A tryptophan just ahead of the two active-site cysteines is the most distinctive residue of this site on bovine mitochondrial thioredoxin. The binder was an antibody Fv with a heavy and a light chain. Nothing was measured in the laboratory: all structures and effects on binding were computed.

Target sequence: TFNIQDGPDFQDRVVNSETPVVVDFHAQWCGPCKILGPRLEKVVAKQHGKVVMAKVDIDDHTDLALEYEVSAVPTVLAMKNGDVVDKFVGIKDEDQLEAFLKKLIG

Starting design: VH: QVQLVQSGAEVKKPGASVKVSCKASGYTFTDYAINWVRQAPGQGLEWMGEIYPSYDFTYYDEKFQGRVTMTRDTSISTAYMELSRLRSDDTAVYYCARGDLLTGGGSDYWGQGTTVTVSS VL: DIQMTQSPSFLSASVGDRVTITCRASQSVSKYLAWYQQKPEKAPKRLIYKASTLDSGVPSRFSGSGSGTEFTLTISSLQPEDFATYYCQQQDLQSHTFGQGTKLEIK

Backbone model:
């Protein structure tokens, strides 16, 4: 799991990644984000490197939020080969997150 | 234009419940949080809790935990706050207020307020 | 819950004066603090969010600063319509606590 530092960092570690990436758009003021984030990290860790997690703080990266049409937090994007292939808004439980990740990996 | 229109004033007896509605218009209801804030006569603002309508997430201030329920009906863009086992010190104006889920920073638009009077 | 303490609780000032109101948090809230103005029998109006960002349509005489535990709202040249009660609110912790308010009155 890693925090995006800037646009070039996002390009290198997410867009150009050879591994599928889940991107968690979040904010410190967002209560649901504080529940989803750790839960998603846990489920990603179970995938043993088949997917990586990037975190984008929308207060630091409003341009990325606009570019990827993020309208509310938390929003999670599933990205593969630089493309958004799936997305959800809000909280999911572990079973729902596992299903979400299986679609991305498999 | 963004509007939050609340239900009308209520007079209740101690022990009763009150349910205040907050109808949103002029924006996508599920893209924003709704906060509930009250203000007793001559007193300051008191945050009660929040709801995220798109996924029905609620968080209540501990002072109201067990007595407050916040709900919504996304088909009519309306949020609700219900306070049970009312006491005389629950007499207040109750506000709903919109919280931006993208830029953050508190409540940008407020309802007009609903006066709830609890008297024996 | 976090405590948000405003000072002063009352402030008398004249039109044209520079006014400063302080808000102190019992623990860090980073930059996640908003300021509101409330006139009698009206809903509050947000002036500033994230400590220093001026809300749309708010006059430039209003400004905010601070981070962590100490924040200020400044009105550079007080106007007649600025006499009101001002509240700070933190947004970093789960309960979004308000300060007790500062009533700004005409001298």

Residues are numbered sequentially along each chain, not by an antibody scheme, and binder residues are labelled heavy or light. Each mutant was made from and compared with the working design, the best up to that point.

## Heavy Thr103

With tryptophan in place of heavy Thr103, the Fv was predicted to bind far more weakly. The threonine, in CDR-H3, had only grazed target Trp29 and Asp59, and the mutant could not be placed reliably. There may have been too little room for an indole.

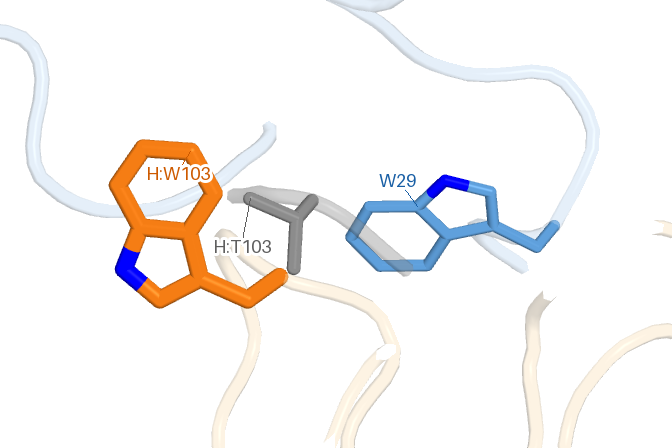
Tryptophan (orange) in place of heavy Thr103 (gray), with target Trp29 in blue. Here and below, any dashes link polar atoms that lie close in one sampled model; only those that persist from model to model count as bonds in the text.

## Heavy Tyr55

Leucine in place of heavy Tyr55 weakened the modelled interaction. This CDR-H2 tyrosine had rested on target Pro32, Val89 and Gly90 and hydrogen-bonded to the Val73 backbone. The mutant's pose was uncertain, but a branched side chain plausibly covered this patch less well than a flat ring.

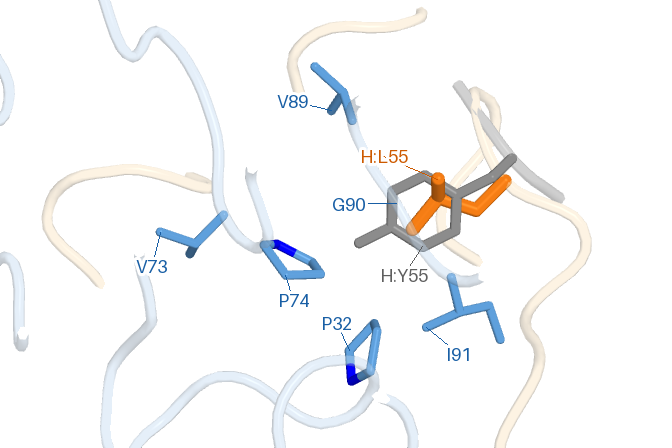
Leucine in place of heavy Tyr55, with target Pro32, Val73, Val89 and Gly90.

## Heavy Leu102 and light Tyr32

Isoleucine in place of heavy Leu102, with lysine in place of light Tyr32, was strongly disfavored by the calculation. The CDR-H3 leucine had packed against target Ile58, Val70 and Ser71. The CDR-L1 tyrosine had lain against target Gln28, Trp29 and Asp59, hydrogen-bonding to the last. No dependable pose emerged, and either mutation could have been responsible.

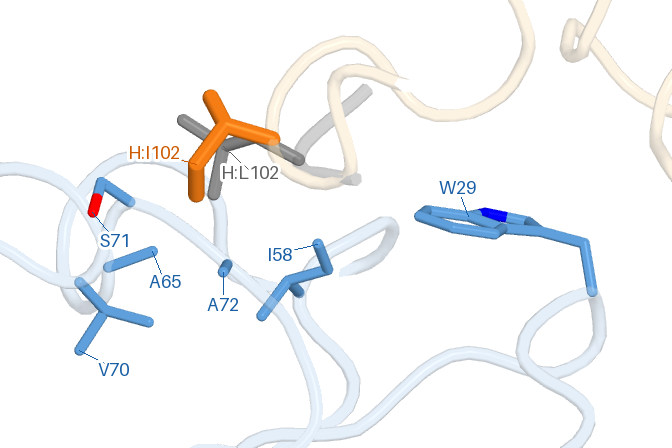
Isoleucine in place of heavy Leu102, with target Ile58, Val70 and Ser71.

## Heavy Asp31 and Thr103

A mutant with histidine in place of heavy Asp31 and serine in place of heavy Thr103 was predicted to bind much worse. The CDR-H1 aspartate had only brushed target Ser71 and Ala72, and the threonine Trp29 and Asp59. Such slight contacts did not explain why the model no longer settled on a pose.

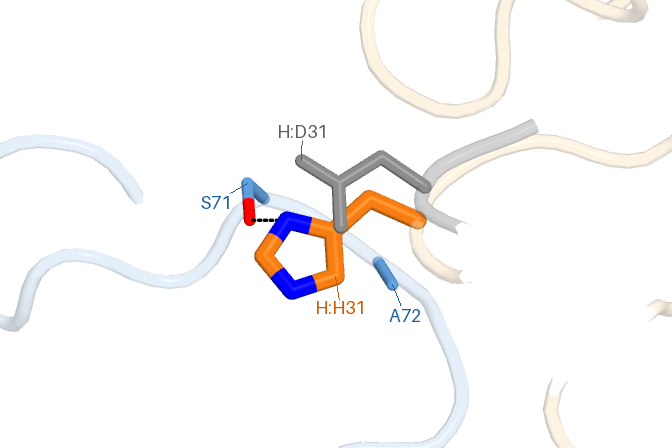
Histidine in place of heavy Asp31, with target Ser71 and Ala72.

## Heavy Gly104

Tryptophan in place of heavy Gly104 made the Fv far less likely to bind, by the model. This CDR-H3 glycine had just reached target Trp29, and the mutant had no well-defined pose. The new side chain may have crowded Trp29 or distorted the binder's loop.

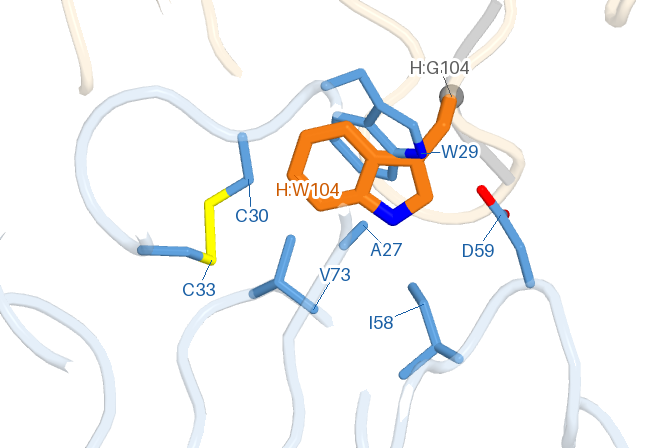
Tryptophan in place of heavy Gly104, laid onto the earlier design's pose, with target Trp29, Ile58 and Asp59.

## Heavy Asp31

With asparagine in place of heavy Asp31, the Fv was predicted to bind more tightly. Both residues made only light contact with target Ser71 and Ala72, so the contacts gave no clear reason. A neutral amide may have cost less to shield from water than a carboxylate. This mutant became the working design.

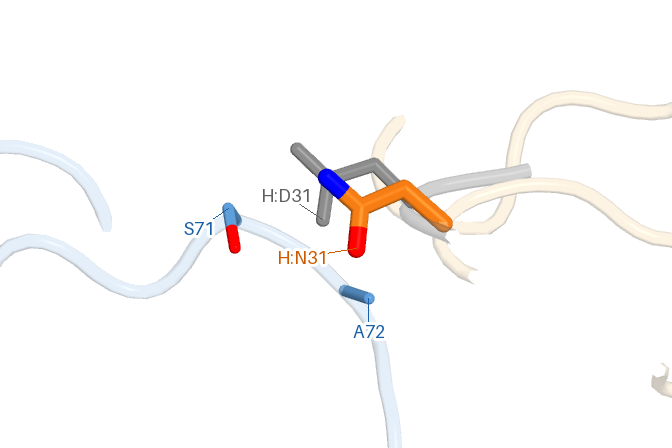
Asparagine in place of heavy Asp31, with target Ser71 and Ala72.

## Heavy Phe57

Tyrosine in place of heavy Phe57 strengthened the modelled interaction. The CDR-H2 ring still met target Pro32, Ile35 and Ile91 and now also reached Gly31, suggesting fuller coverage of the active-site surface. The mutation was carried forward alongside heavy Asn31, which in this design hydrogen-bonded to target Ser71.

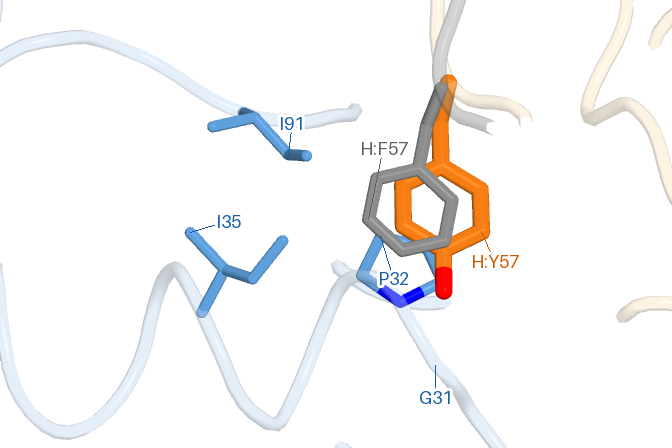
Tyrosine in place of heavy Phe57, with target Gly31, Pro32, Ile35 and Ile91.

## Heavy Leu102 and light Asp92

Combining isoleucine in place of heavy Leu102 with glycine in place of light Asp92 gave a mutant predicted to bind worse. The isoleucine added target Ile58 and Ala72 to the leucine's contacts with Val70 and Ser71, and the light chain gained packing against target Asp59 and Lys34. However, the CDR-L3 aspartate's packing and hydrogen bond with target Gln28, and its backbone bond to Lys34, gave way to just a backbone bond to Gln28. Heavy Asn31 also lost its bond to target Ser71. The polar losses may have outweighed the extra packing.

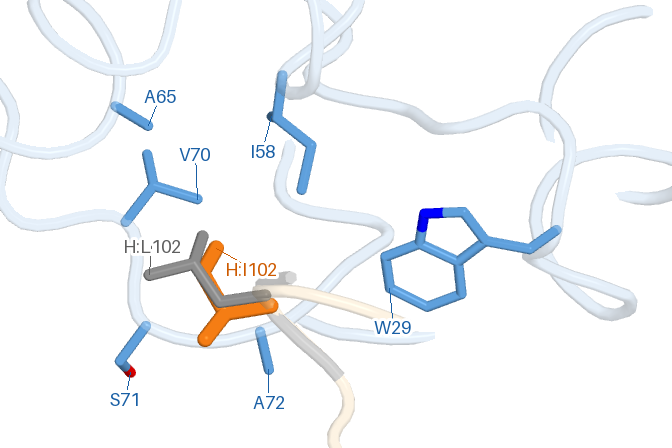
Isoleucine in place of heavy Leu102, with target Ile58, Val70, Ser71 and Ala72.

## Heavy Tyr57 and light Lys50

With leucine in place of heavy Tyr57 and tryptophan in place of light Lys50, the modelled interaction became far weaker. The mutations removed both the ring covering target Gly31, Pro32, Ile35 and Ile91 and the CDR-L2 salt bridge to target Asp59. The resulting pose was unreliable, and the two effects could not be separated.

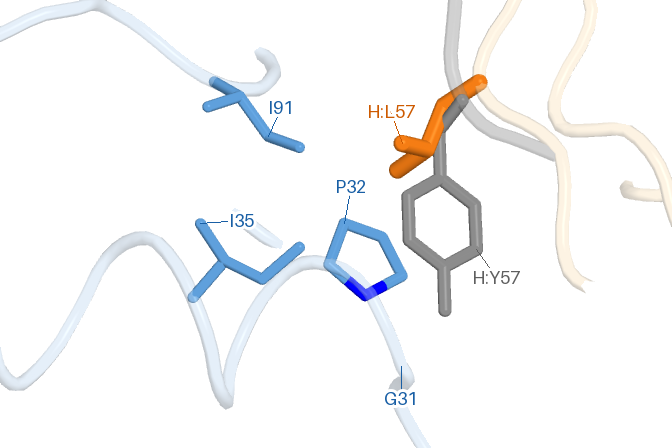
Leucine in place of heavy Tyr57, laid onto the earlier design's pose, with target Gly31, Pro32, Ile35 and Ile91.

## Heavy Tyr52

Methionine in place of heavy Tyr52 was disfavored by the calculation. This CDR-H2 position stayed against target Pro32, but heavy Asn31 lost its hydrogen bond to target Ser71. Aromatic rings stack well on proline, and a flexible methionine may have held the neighboring loops less firmly.

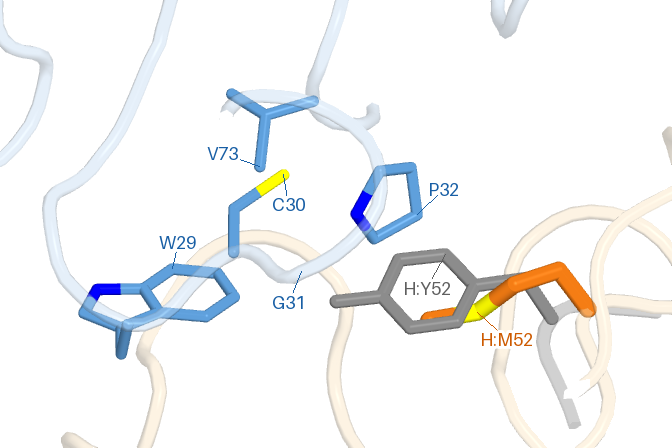
Methionine in place of heavy Tyr52, with target Trp29, Pro32 and Val73.

## Light Tyr32

The mutant with phenylalanine in place of light Tyr32 was predicted to bind more weakly. The ring remained against target Gln28 and Trp29, but without a hydroxyl it lost the hydrogen bond to Asp59. That bond apparently mattered more than the gains of heavy Tyr55, which now packed against target Val89 and bonded to the Val73 backbone.

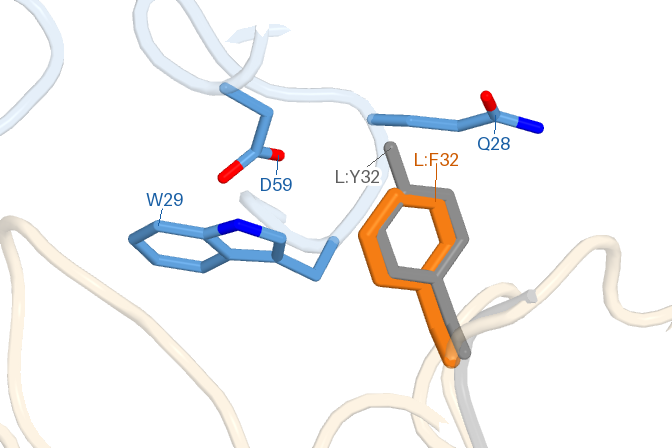
Phenylalanine in place of light Tyr32, with target Gln28, Trp29 and Asp59.

## Heavy Tyr57 and light Lys31

Tryptophan in place of heavy Tyr57, together with arginine in place of light Lys31, left the Fv less likely to bind, by the model. The indole met the same target residues as the tyrosine, and the CDR-L1 arginine skimmed target Asp59 and Asp60, whereas lysine had made no lasting contact. Heavy Tyr55 traded target Ile91 for Val89 and a bond to the Val73 backbone, while light Gln91 reached target Trp29. These shifts offered no clear explanation.

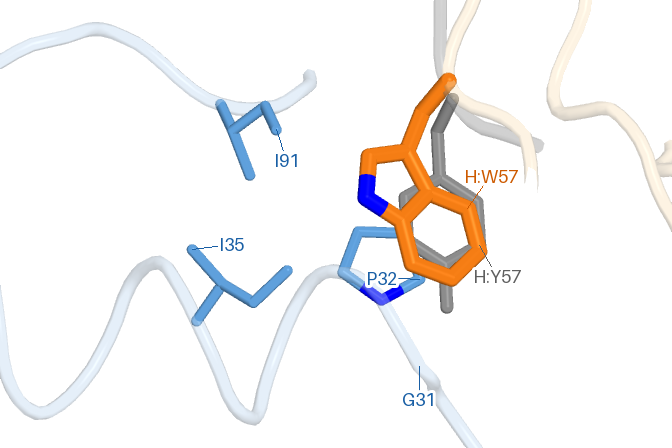
Tryptophan in place of heavy Tyr57, with target Gly31, Pro32, Ile35 and Ile91.

## Heavy Leu101 and light Asp92

With tyrosine in place of heavy Leu101 and histidine in place of light Asp92, the Fv was predicted to bind far worse. The CDR-H3 leucine had sat against target Ala72 and formed a backbone-to-backbone hydrogen bond with Val73; tyrosine lost both and lay against Ser71. The histidine kept the backbone bond to target Lys34 but lost the hold on Gln28. Either loss could have contributed.

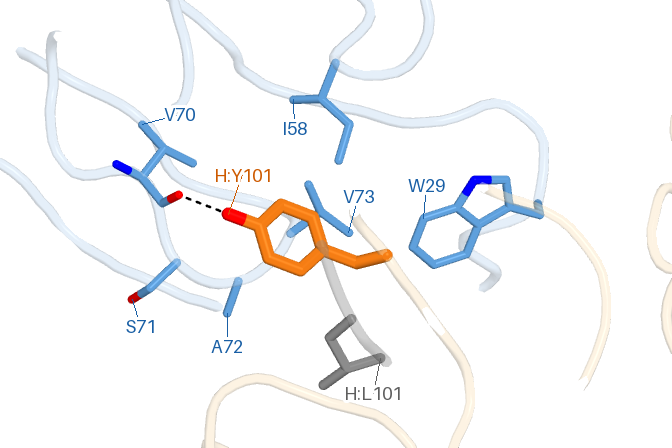
Tyrosine in place of heavy Leu101, with target Ser71, Ala72 and Val73.

## Heavy Gly104 revisited

Methionine in place of heavy Gly104 greatly weakened the modelled interaction. Glycine had made only glancing contact with target Trp29, yet the mutant could not be positioned with confidence. Since a flexible side chain fared poorly as well as a rigid one, this position probably required glycine's small size or backbone freedom.

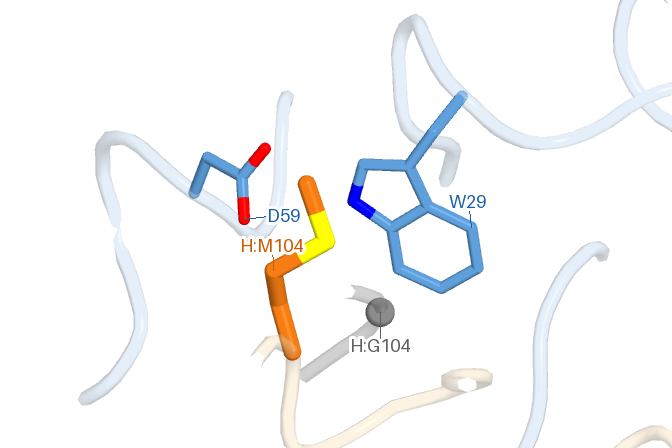
Methionine in place of heavy Gly104, with target Trp29 and Asp59.

## Heavy Tyr55 and light Leu93

Phenylalanine in place of heavy Tyr55, with glycine in place of light Leu93, was favored by the calculation. The ring kept its contacts with target Pro32, Gly90 and Ile91 and added Pro74. In the working design the tyrosine no longer bonded to target Val73, so its hydroxyl may have been dispensable on this nonpolar patch. The CDR-L3 glycine, like the leucine, only grazed target Lys34. Neither mutation was tested alone, and both were carried forward.

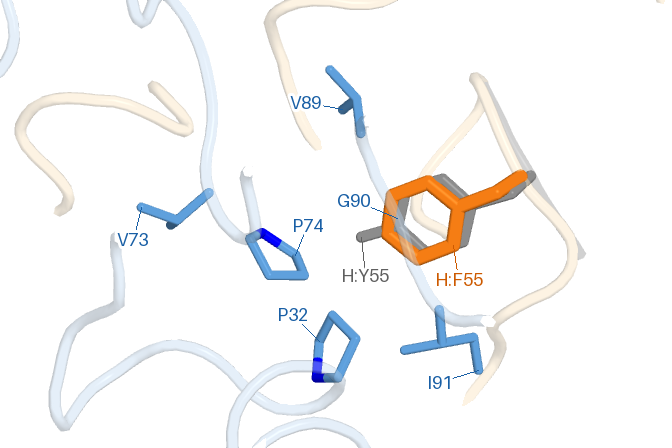
Phenylalanine in place of heavy Tyr55, with target Pro32, Pro74, Gly90 and Ile91.

## Heavy Tyr52 and light Tyr32

A mutant carrying methionine in place of heavy Tyr52 and serine in place of light Tyr32 was predicted to bind much more weakly. Methionine still met target Pro32, but serine scarcely reached Trp29 and lost both the Gln28 packing and the Asp59 hydrogen bond. Heavy Asn31 also lost its bond to target Ser71, and heavy Phe55 its packing against Pro74. Methionine alone had cost less in an earlier design, suggesting that the short serine added to the decline.

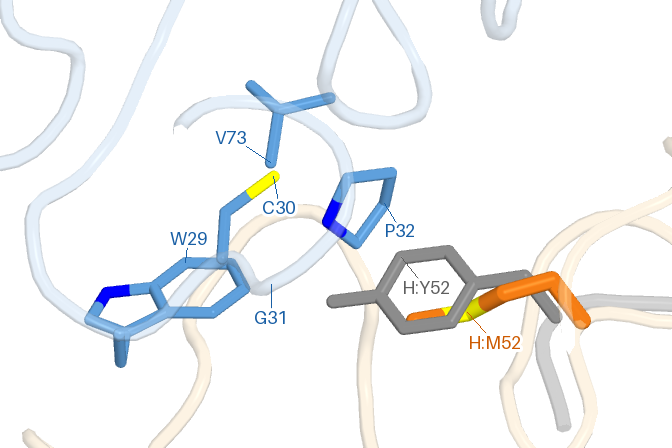
Methionine in place of heavy Tyr52, with target Trp29, Gly31 and Pro32.

## The resulting design

The best design carried asparagine in place of heavy Asp31, phenylalanine in place of heavy Tyr55, tyrosine in place of heavy Phe57 and glycine in place of light Leu93. It was predicted to bind far better than the starting design, with a confidently modelled interface.

Final design: VH: QVQLVQSGAEVKKPGASVKVSCKASGYTFTNYAINWVRQAPGQGLEWMGEIYPSFDYTYYDEKFQGRVTMTRDTSISTAYMELSRLRSDDTAVYYCARGDLLTGGGSDYWGQGTTVTVSS VL: DIQMTQSPSFLSASVGDRVTITCRASQSVSKYLAWYQQKPEKAPKRLIYKASTLDSGVPSRFSGSGSGTEFTLTISSLQPEDFATYYCQQQDGQSHTFGQGTKLEIK

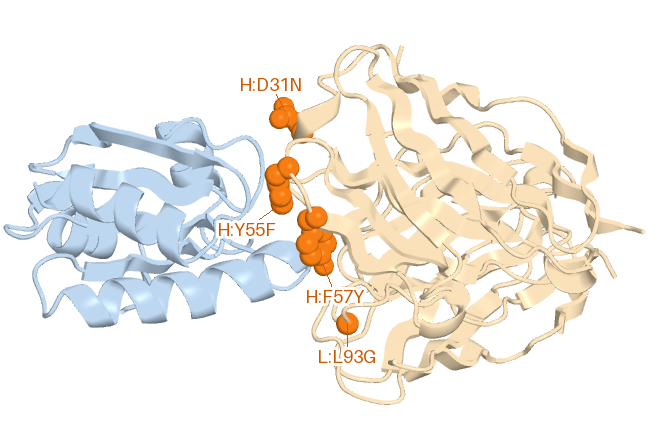
The whole final complex, with the target pale blue, the binder pale orange and side chains that differ from the start as orange spheres.

The predictions favored an aromatic cluster around target Pro32, with tyrosine at heavy 52, phenylalanine at heavy 55 (tested only alongside light Gly93) and tyrosine at heavy 57. Along target Ser71 to Val73, they favored leucines at heavy 101 and 102, a backbone hydrogen bond from the first of these, and a neutral amide at heavy 31. On the polar side, the preferred designs held target Asp59 through the hydroxyl of light Tyr32 and the charge of light Lys50, laid that tyrosine's ring against target Trp29, and engaged target Gln28 through light Asp92.

The calculations argued against large side chains at heavy 103 and 104 beside target Trp29, against nonaromatic replacements in the cluster, and against removing the hydroxyl of light Tyr32. Extra packing did not improve predicted binding in mutants that gave up the light chain's side-chain hydrogen bonds.